User: An arginine stands out from a helix at this site, among aromatic and small side chains. The target is a DUF4398 domain-containing protein from a Bdellovibrionales bacterium, and the binder is a nanobody, numbered sequentially.

Target: MVALGLWGCASSPPVAEYAIARTALESAREKEAARYASGYWHRAEEYYRKGEKAFQDSDFNGARGYFERARIFAEKAENSTRLKLFQTGEGIP

Starting nanobody: QVQLQESGGGLVQPGGSLRLSCAASGSISSLDAIGWYRQPPGKQREWVATITNTGVILYADSVKGRFAISRDNAKNTVYLQMNDLKPEDTAVYYCNAWRGGVASWGQGTQVTVSS

This is the structural model for those sequences.
């Protein structure tokens, strides 16, 4: 019988989620999303910092959730920035 | 992409020590994270240790206190010092690194702990 759902099931650190969140934040930063989509950007940055804290504390489930949220908001920040720049005719090459 | 080459594997007696090396083709200071996984015979690959770009170090419970991960940025190399080795540490050990949201893996190095 397979033993399910107990502590120890999330023993791997969320290295993939960490790396992907970092990439998403850097991409959004390079597009100046802190300037053009500041609400989404600051949400992304806040979740990323919470993820780092949880990561250092070996709270891997918490860190995974925070990094996933950081990625999501960084992508929203970048998309919102791209839309604003597209509407002005300046940002999309 | 980052190319990774493991070395230092081999046959060792229980209680012995071995140091694995992972040489990267580029600067390891630009990696988000680099670490070690292992695949024991007939089992799934499992995480062993990770070091992040900010110096956070994490270990699997099964190796904590016996293994130590470190890096030498000048040599673009990450190490896994393995002490007090046990038969259950027998596995192919893989180096893994993340840059730009993309993972890179080495080819693996065999570690066999046997009397």
């Amino acid at each position: 019988m397979v033993a399910l759902g107990l502590w120890g099931c999330a023993s791997s650190p969320p290295v993939a989620e960490y790396a992907i969140a970092r990439t998403a934040l850097e991409s959004a930063r390079e597009k100046e999303a802190a300037r053009y989509a500041s609400g989404y950007w600051h949400r992304a940055e806040e979740y990323y910092r919470k993820g780092e804290k949880a990561f250092q504390d070996s709270d891997f489930n918490g860190a995974r959730g925070y990094f996933e949220r950081a990625r999501i908001f960084a992508e929203k920040a970048e998309n919102s920035t791209r839309l604003k720049l597209f509407q002005t005719g300046e940002g999309i090459p | 992409q980052v190319q990774l080459q493991e070395s230092g594997g081999g046959l060792v007696q229980p209680g012995g020590s071995l140091r694995l090396s992972c040489a990267a083709s580029g600067s390891i200071s630009s990696l988000d994270a680099i670490g070690w996984y292992r695949q024991p015979p007939g089992k799934q690959r499992e995480w062993v240790a990770t070091i992040t770009n900010t110096g956070v170090i994490l270990y699997a419970d099964s190796v904590k206190g016996r293994f130590a991960i470190s890096r030498d940025n000048a040599k673009n190399t990450v190490y896994l010092q393995m002490n007090d080795l046990k038969p259950e540490d027998t596995a192919v050990y893989y180096c893994n690194a993340w840059r730009g949201g993309v993972a890179s893996w080495g080819q693996g190095t065999q570690v066999t702990v046997s009397s």

How do they meet?

Expert: The nanobody's CDR loops and framework Trp47 lie against a mostly helical surface that includes that arginine, Arg22. All structures and effects on binding here are computed, not measured. Each variant is compared with the parent sequence, the best design so far.

User: What does Asp32→Gly + Trp98→Tyr do? In CDR1, Asp32 salt-bridges target Arg22 and rests against it and Ala19. In CDR3, Trp98 covers target Val15, Ala16 and Ala19.

Expert: The variant ranks far worse, with no reliable pose. Either mutation could be responsible.

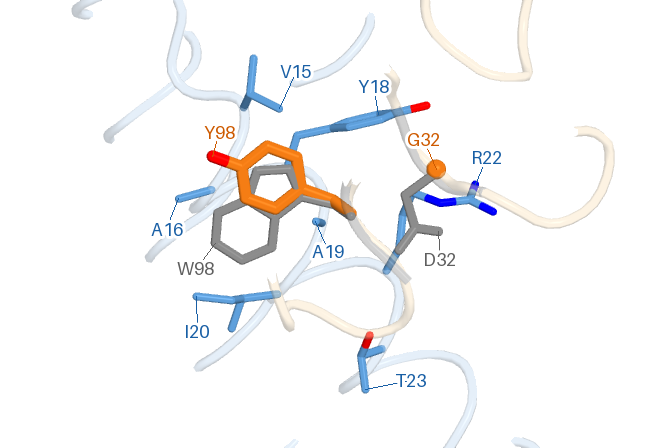
Asp32→Gly + Trp98→Tyr overlaid on the parent pose near target Ala19 and Arg22, with old side chains gray, new ones orange and target residues blue. These views use one predicted model apiece and draw its polar contacts as dashes; some don't hold up in repeat predictions, and the text doesn't count them.

User: And Asp32→Gly + Thr52→Gln? Thr52, in CDR2, lies against target Tyr18 and Phe55.

Expert: Predicted binding is much weaker, and the placement is uncertain. Losing the aspartate is the common thread, though it is not yet isolated.

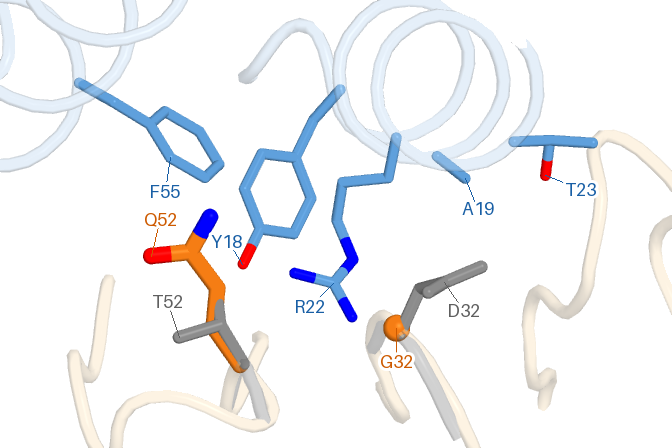
Asp32→Gly + Thr52→Gln overlaid on the parent pose near target Tyr18, Arg22 and Phe55.

User: What about Asp32→Ile + Leu58→Gly? CDR2's Leu58 contacts target Phe55 and Phe60.

Expert: It ranks far worse and has no dependable pose. Removing both a charge and a hydrophobic side chain leaves the cause ambiguous.

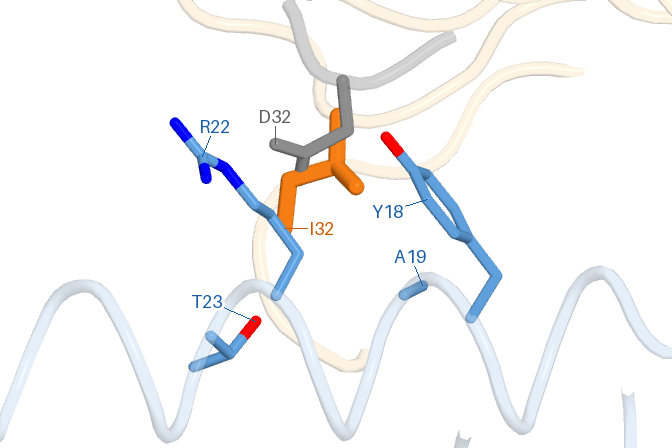
Asp32→Ile near target Ala19 and Arg22.

User: Suppose the salt-bridging residue changes alone, as Asp32→Asn.

Expert: The nanobody is predicted to bind far more weakly, with no clear placement. Asparagine keeps roughly the shape but lacks the charge, so the attraction to target Arg22 probably matters.

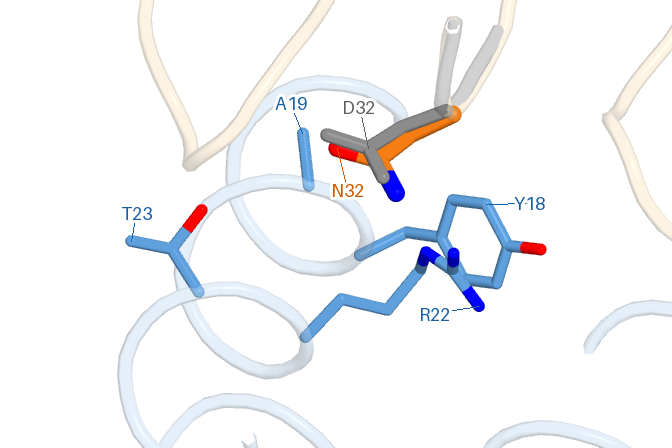
Asp32→Asn overlaid on the parent pose near target Arg22.

User: How does Leu58→Phe + Trp98→Ile fare, changing the residues on the target's phenylalanines and its valine-alanine patch?

Expert: Far worse, with no trustworthy pose. Phenylalanine might crowd its spot, or isoleucine might cover too little.

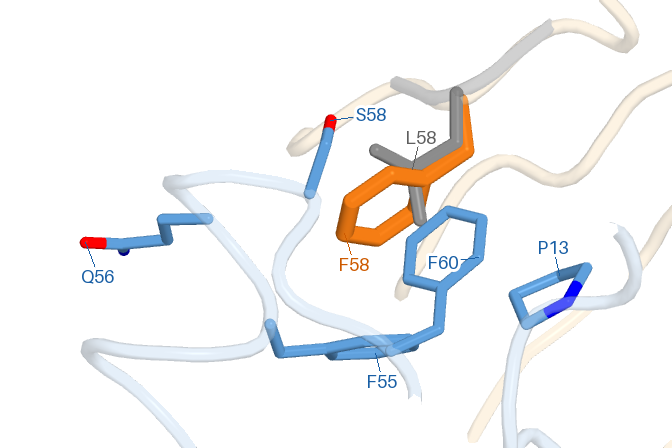
Leu58→Phe overlaid on the parent pose near target Phe55 and Phe60.

User: What does Asp32→Lys do opposite target Arg22?

Expert: Predicted binding is much weaker, and no convincing pose emerges. Lysine likely replaces attraction with repulsion.

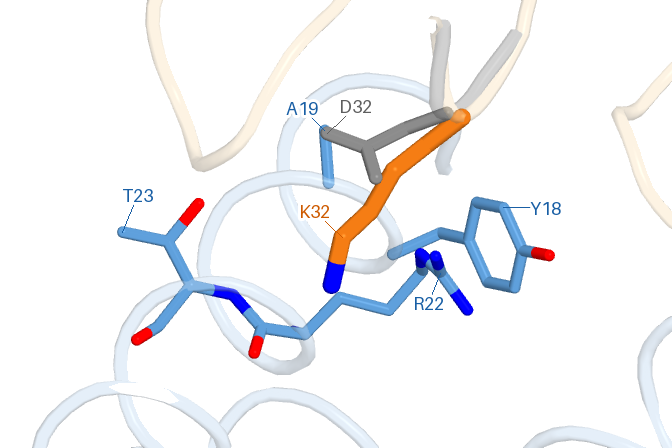
Asp32→Lys overlaid on the parent pose near target Arg22.

User: CDR2's Asn53 hydrogen-bonds to target Tyr18. What about Asn53→Met?

Expert: It ranks about the same, so the parent sequence stays. Methionine only grazes Tyr18, suggesting that this hydrogen bond contributes little.

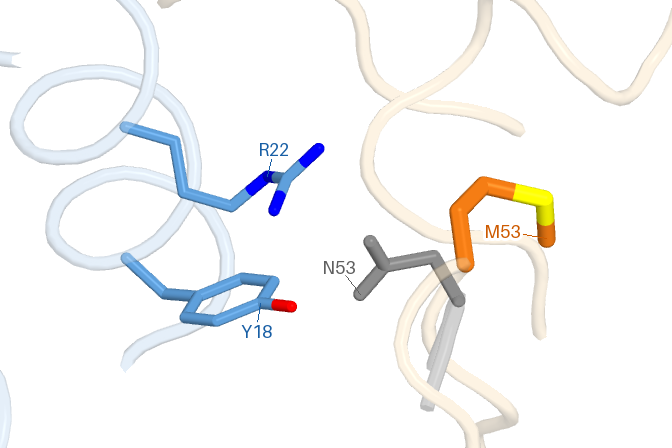
Asn53→Met near target Tyr18 and Arg22.

User: And Thr52→Pro + Gly101→Arg? Thr52 meets the target's aromatics, while the backbone of CDR3's Gly101 hydrogen-bonds to target Thr23.

Expert: The variant ranks far worse and cannot be placed reliably. Either mutation could distort its loop.

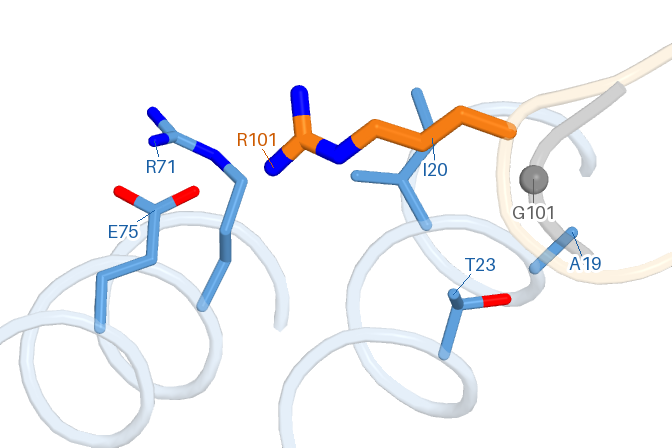
Gly101→Arg overlaid on the parent pose near target Thr23 and Arg71.

User: What of Thr54→Glu + Leu58→Ile, both in CDR2? Thr54 just brushes target Tyr18, and Leu58 lies on target Phe55 and Phe60.

Expert: This is predicted to bind more tightly and becomes the parent sequence. Glu54 hydrogen-bonds to target Tyr48, despite the like charge of target Glu52 nearby. Ile58 keeps the phenylalanines and adds target Pro13. Binder Asn53 switches from Tyr18 to bonding and packing with Arg22, while binder Asp32 keeps its salt bridge but loses its packing there. Either mutation's added contact could explain the gain.

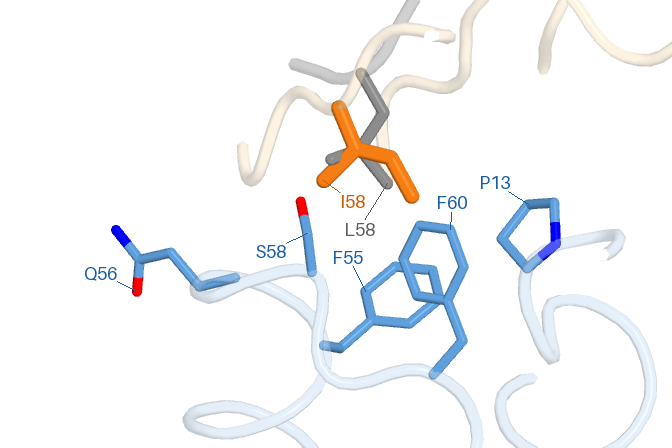
Leu58→Ile near target Pro13, Phe55 and Phe60.

User: With Asn53 now against target Arg22, what does Asn53→Asp do?

Expert: It ranks worse. Asp53 salt-bridges Arg22 and hydrogen-bonds to target Tyr18, but binder Thr50 loses target Val15 and binder Thr52 loses target Phe55. The lost packing may outweigh the new bonds.

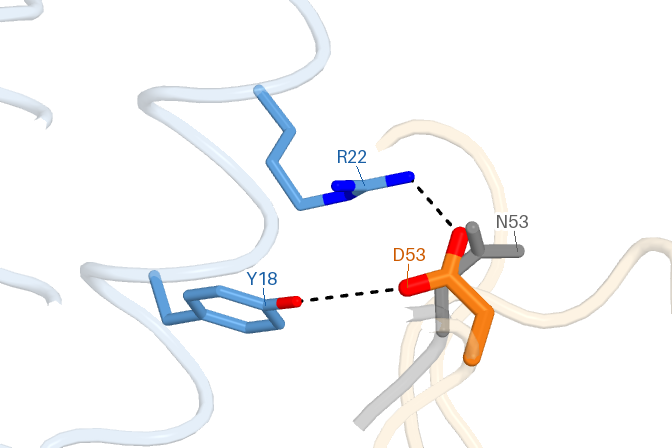
Asn53→Asp near target Tyr18 and Arg22.

User: What if Glu54→Asp shortens the residue bonded to target Tyr48?

Expert: Predicted binding is weaker. Asp54 bonds to target Tyr18 and Tyr48, still near target Glu52, but the binder loses its Ile58 contact with Pro13 and its Gly101 bond to Thr23. The shorter reach may shift the whole nanobody.

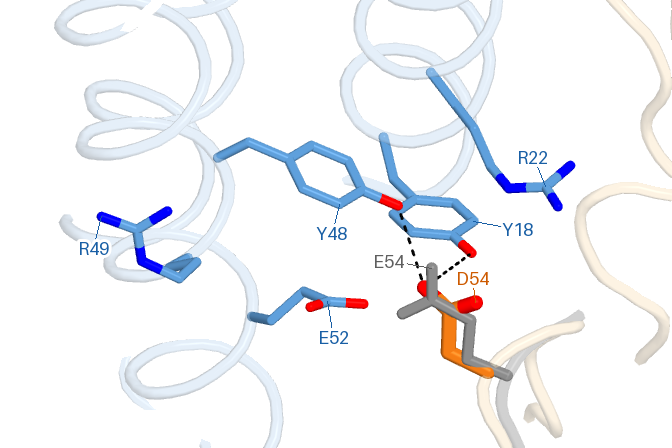
Glu54→Asp near target Tyr18, Tyr48 and Glu52.

User: CDR1's Leu31 only skims target Arg22. How about Leu31→Tyr?

Expert: The ranking is essentially unchanged, and the mutation is not kept. Tyrosine makes equally little contact, so this position seems peripheral.

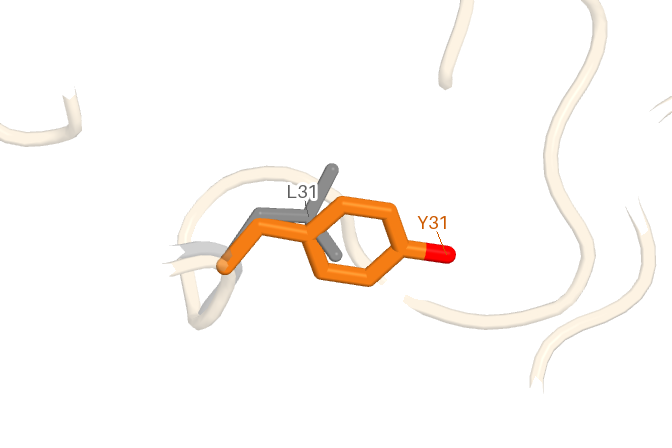
Leu31→Tyr, with no target residue close enough to show.

User: And Asn53→Glu, replacing the hydrogen bond and packing with target Arg22?

Expert: The variant is predicted to bind more weakly. Glu53 forms a salt bridge with Arg22, but binder Ile58 loses target Pro13. As with aspartate, an acid here seems to cost packing elsewhere.

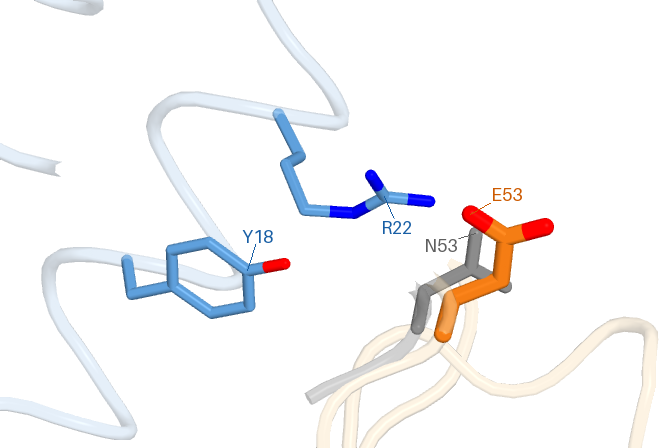
Asn53→Glu near target Tyr18 and Arg22.

User: What about Ser30→Arg + Thr52→Phe? CDR1's Ser30 has no consistent contact, and Thr52 touches target Tyr18 and Phe55.

Expert: It ranks far worse, without a credible pose. The ring may be too bulky, or the added positive charge may be unwelcome near target Arg22.

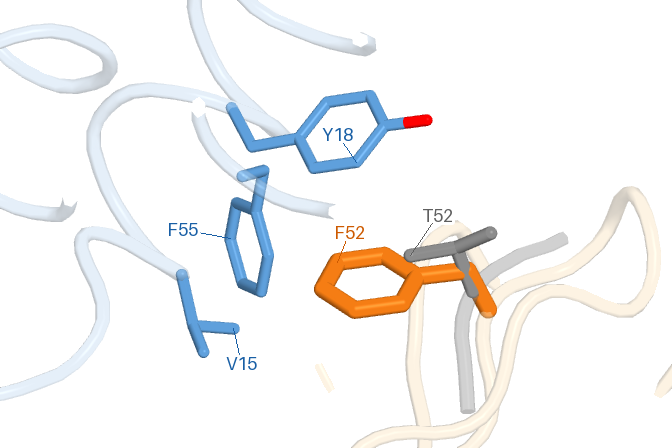
Thr52→Phe near target Val15, Tyr18 and Phe55.

User: And Thr52→Leu + Trp98→Tyr, at the target's Tyr18-Phe55 pair and its Val15-Ala16-Ala19 patch?

Expert: This ranks better and is carried forward. Both new residues keep their predecessors' partners, although binder Thr50 loses Val15 and binder Gly101 loses its bond to target Thr23. Leucine may suit the aromatic rings better than polar threonine, but the credit cannot be divided. Tyr98 is tolerated here, which points to Asp32→Gly as the likelier problem in the first variant.

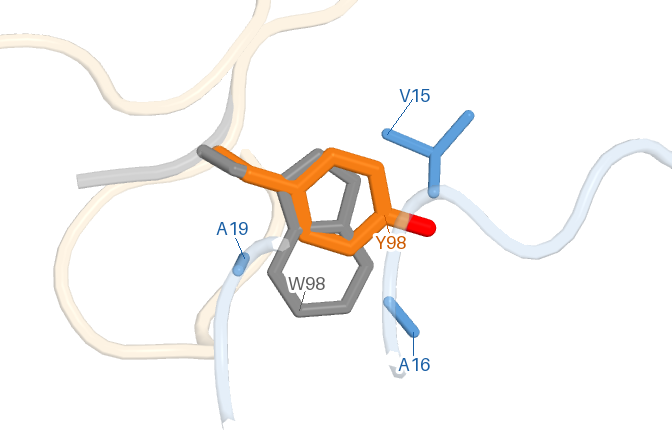
Trp98→Tyr near target Val15, Ala16 and Ala19.

User: What does Leu52→Gly + Glu54→Thr do? Leu52 rests on target Tyr18 and Phe55, and Glu54 bonds to target Tyr48.

Expert: Predicted binding is far weaker, with no settled pose. Thr54 is compatible with the starting interface, so stripping away the side chain at 52 is the stronger suspect.

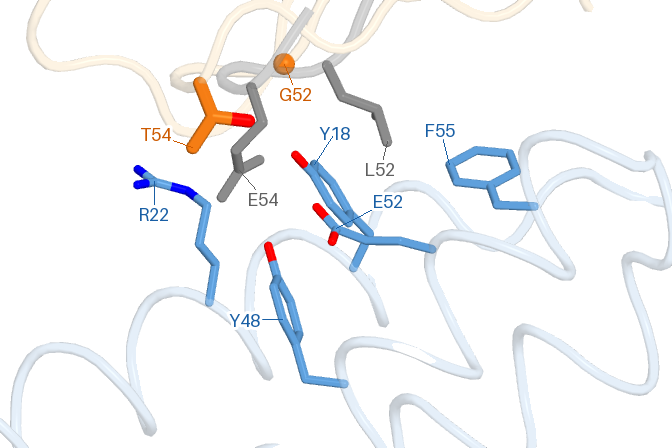
Leu52→Gly + Glu54→Thr overlaid on the parent pose near target Tyr18, Tyr48 and Phe55.

User: CDR3's Ala103 makes no lasting target contact. What about Ala103→Leu?

Expert: Tighter binding is predicted, making this the parent sequence. Leu103 has no stable contact either, but binder Gly101 regains its backbone bond to target Thr23. The effect may come through loop shape, as direct contacts don't explain it.

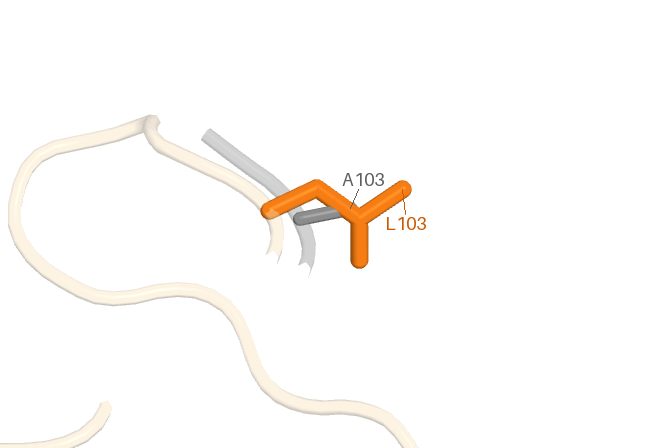
Ala103→Leu, with no target residue close enough to show.

User: And Asp32→Glu + Leu52→Phe? Asp32 touches target Ala19 and salt-bridges Arg22, while Leu52 meets target Tyr18 and Phe55.

Expert: The variant ranks far worse and has no reliable placement. The charge survives, so extra length at 32 or bulk at 52 may be responsible.

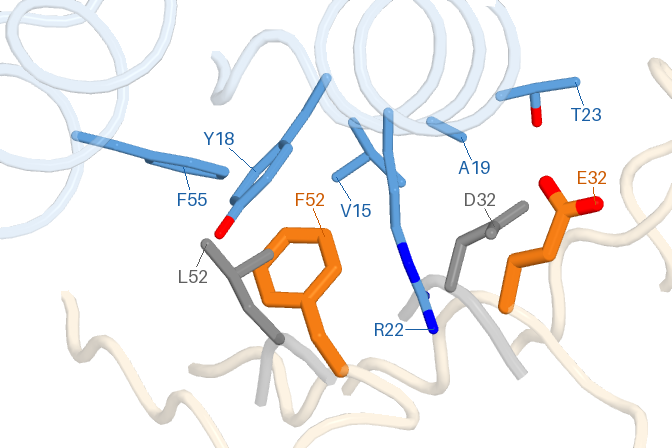
Asp32→Glu + Leu52→Phe near target Tyr18, Arg22 and Phe55.

User: Which design is best overall, and what does this target want?

Expert: The best carries Thr52→Leu + Thr54→Glu + Leu58→Ile + Trp98→Tyr + Ala103→Leu. It ranks far better than the start and has a confidently predicted interface.

Final nanobody: QVQLQESGGGLVQPGGSLRLSCAASGSISSLDAIGWYRQPPGKQREWVATILNEGVIIYADSVKGRFAISRDNAKNTVYLQMNDLKPEDTAVYYCNAYRGGVLSWGQGTQVTVSS

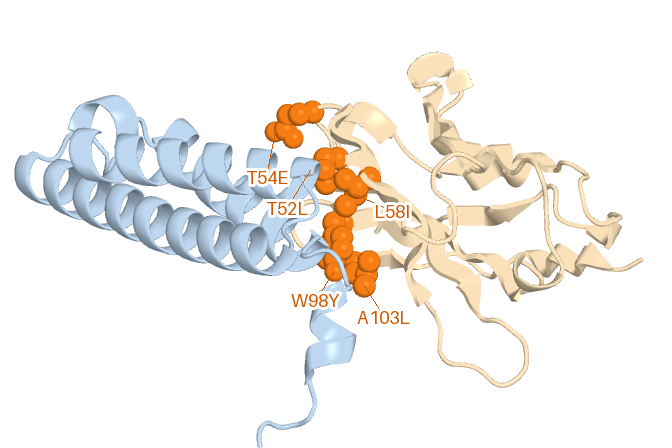
The final complex, with the target pale blue, the nanobody pale orange and mutated side chains as orange spheres.

The predictions favor a short acid at binder position 32, paired with target Arg22. Position 54 suits the longer glutamate, which in the final model bonds to target Tyr18 and Tyr48 and also salt-bridges Arg22. Between them, position 53 does better neutral.

They also favor hydrophobic cover, though the evidence comes from paired mutations: binder Leu52 on target Tyr18 and Phe55, binder Ile58 and the unchanged Trp47 around target Pro13 and Phe60, and an aromatic at 98 over target Val15, Ala16 and Ala19. In CDR3, Leu103 is preferred, alongside Gly101's backbone bond to target Thr23.

Avoid neutralizing or reversing the charge at 32, shortening Glu54, or adding an acid at 53. Glycine or phenylalanine at 52 or 58 looks risky too, although each appears only with another mutation.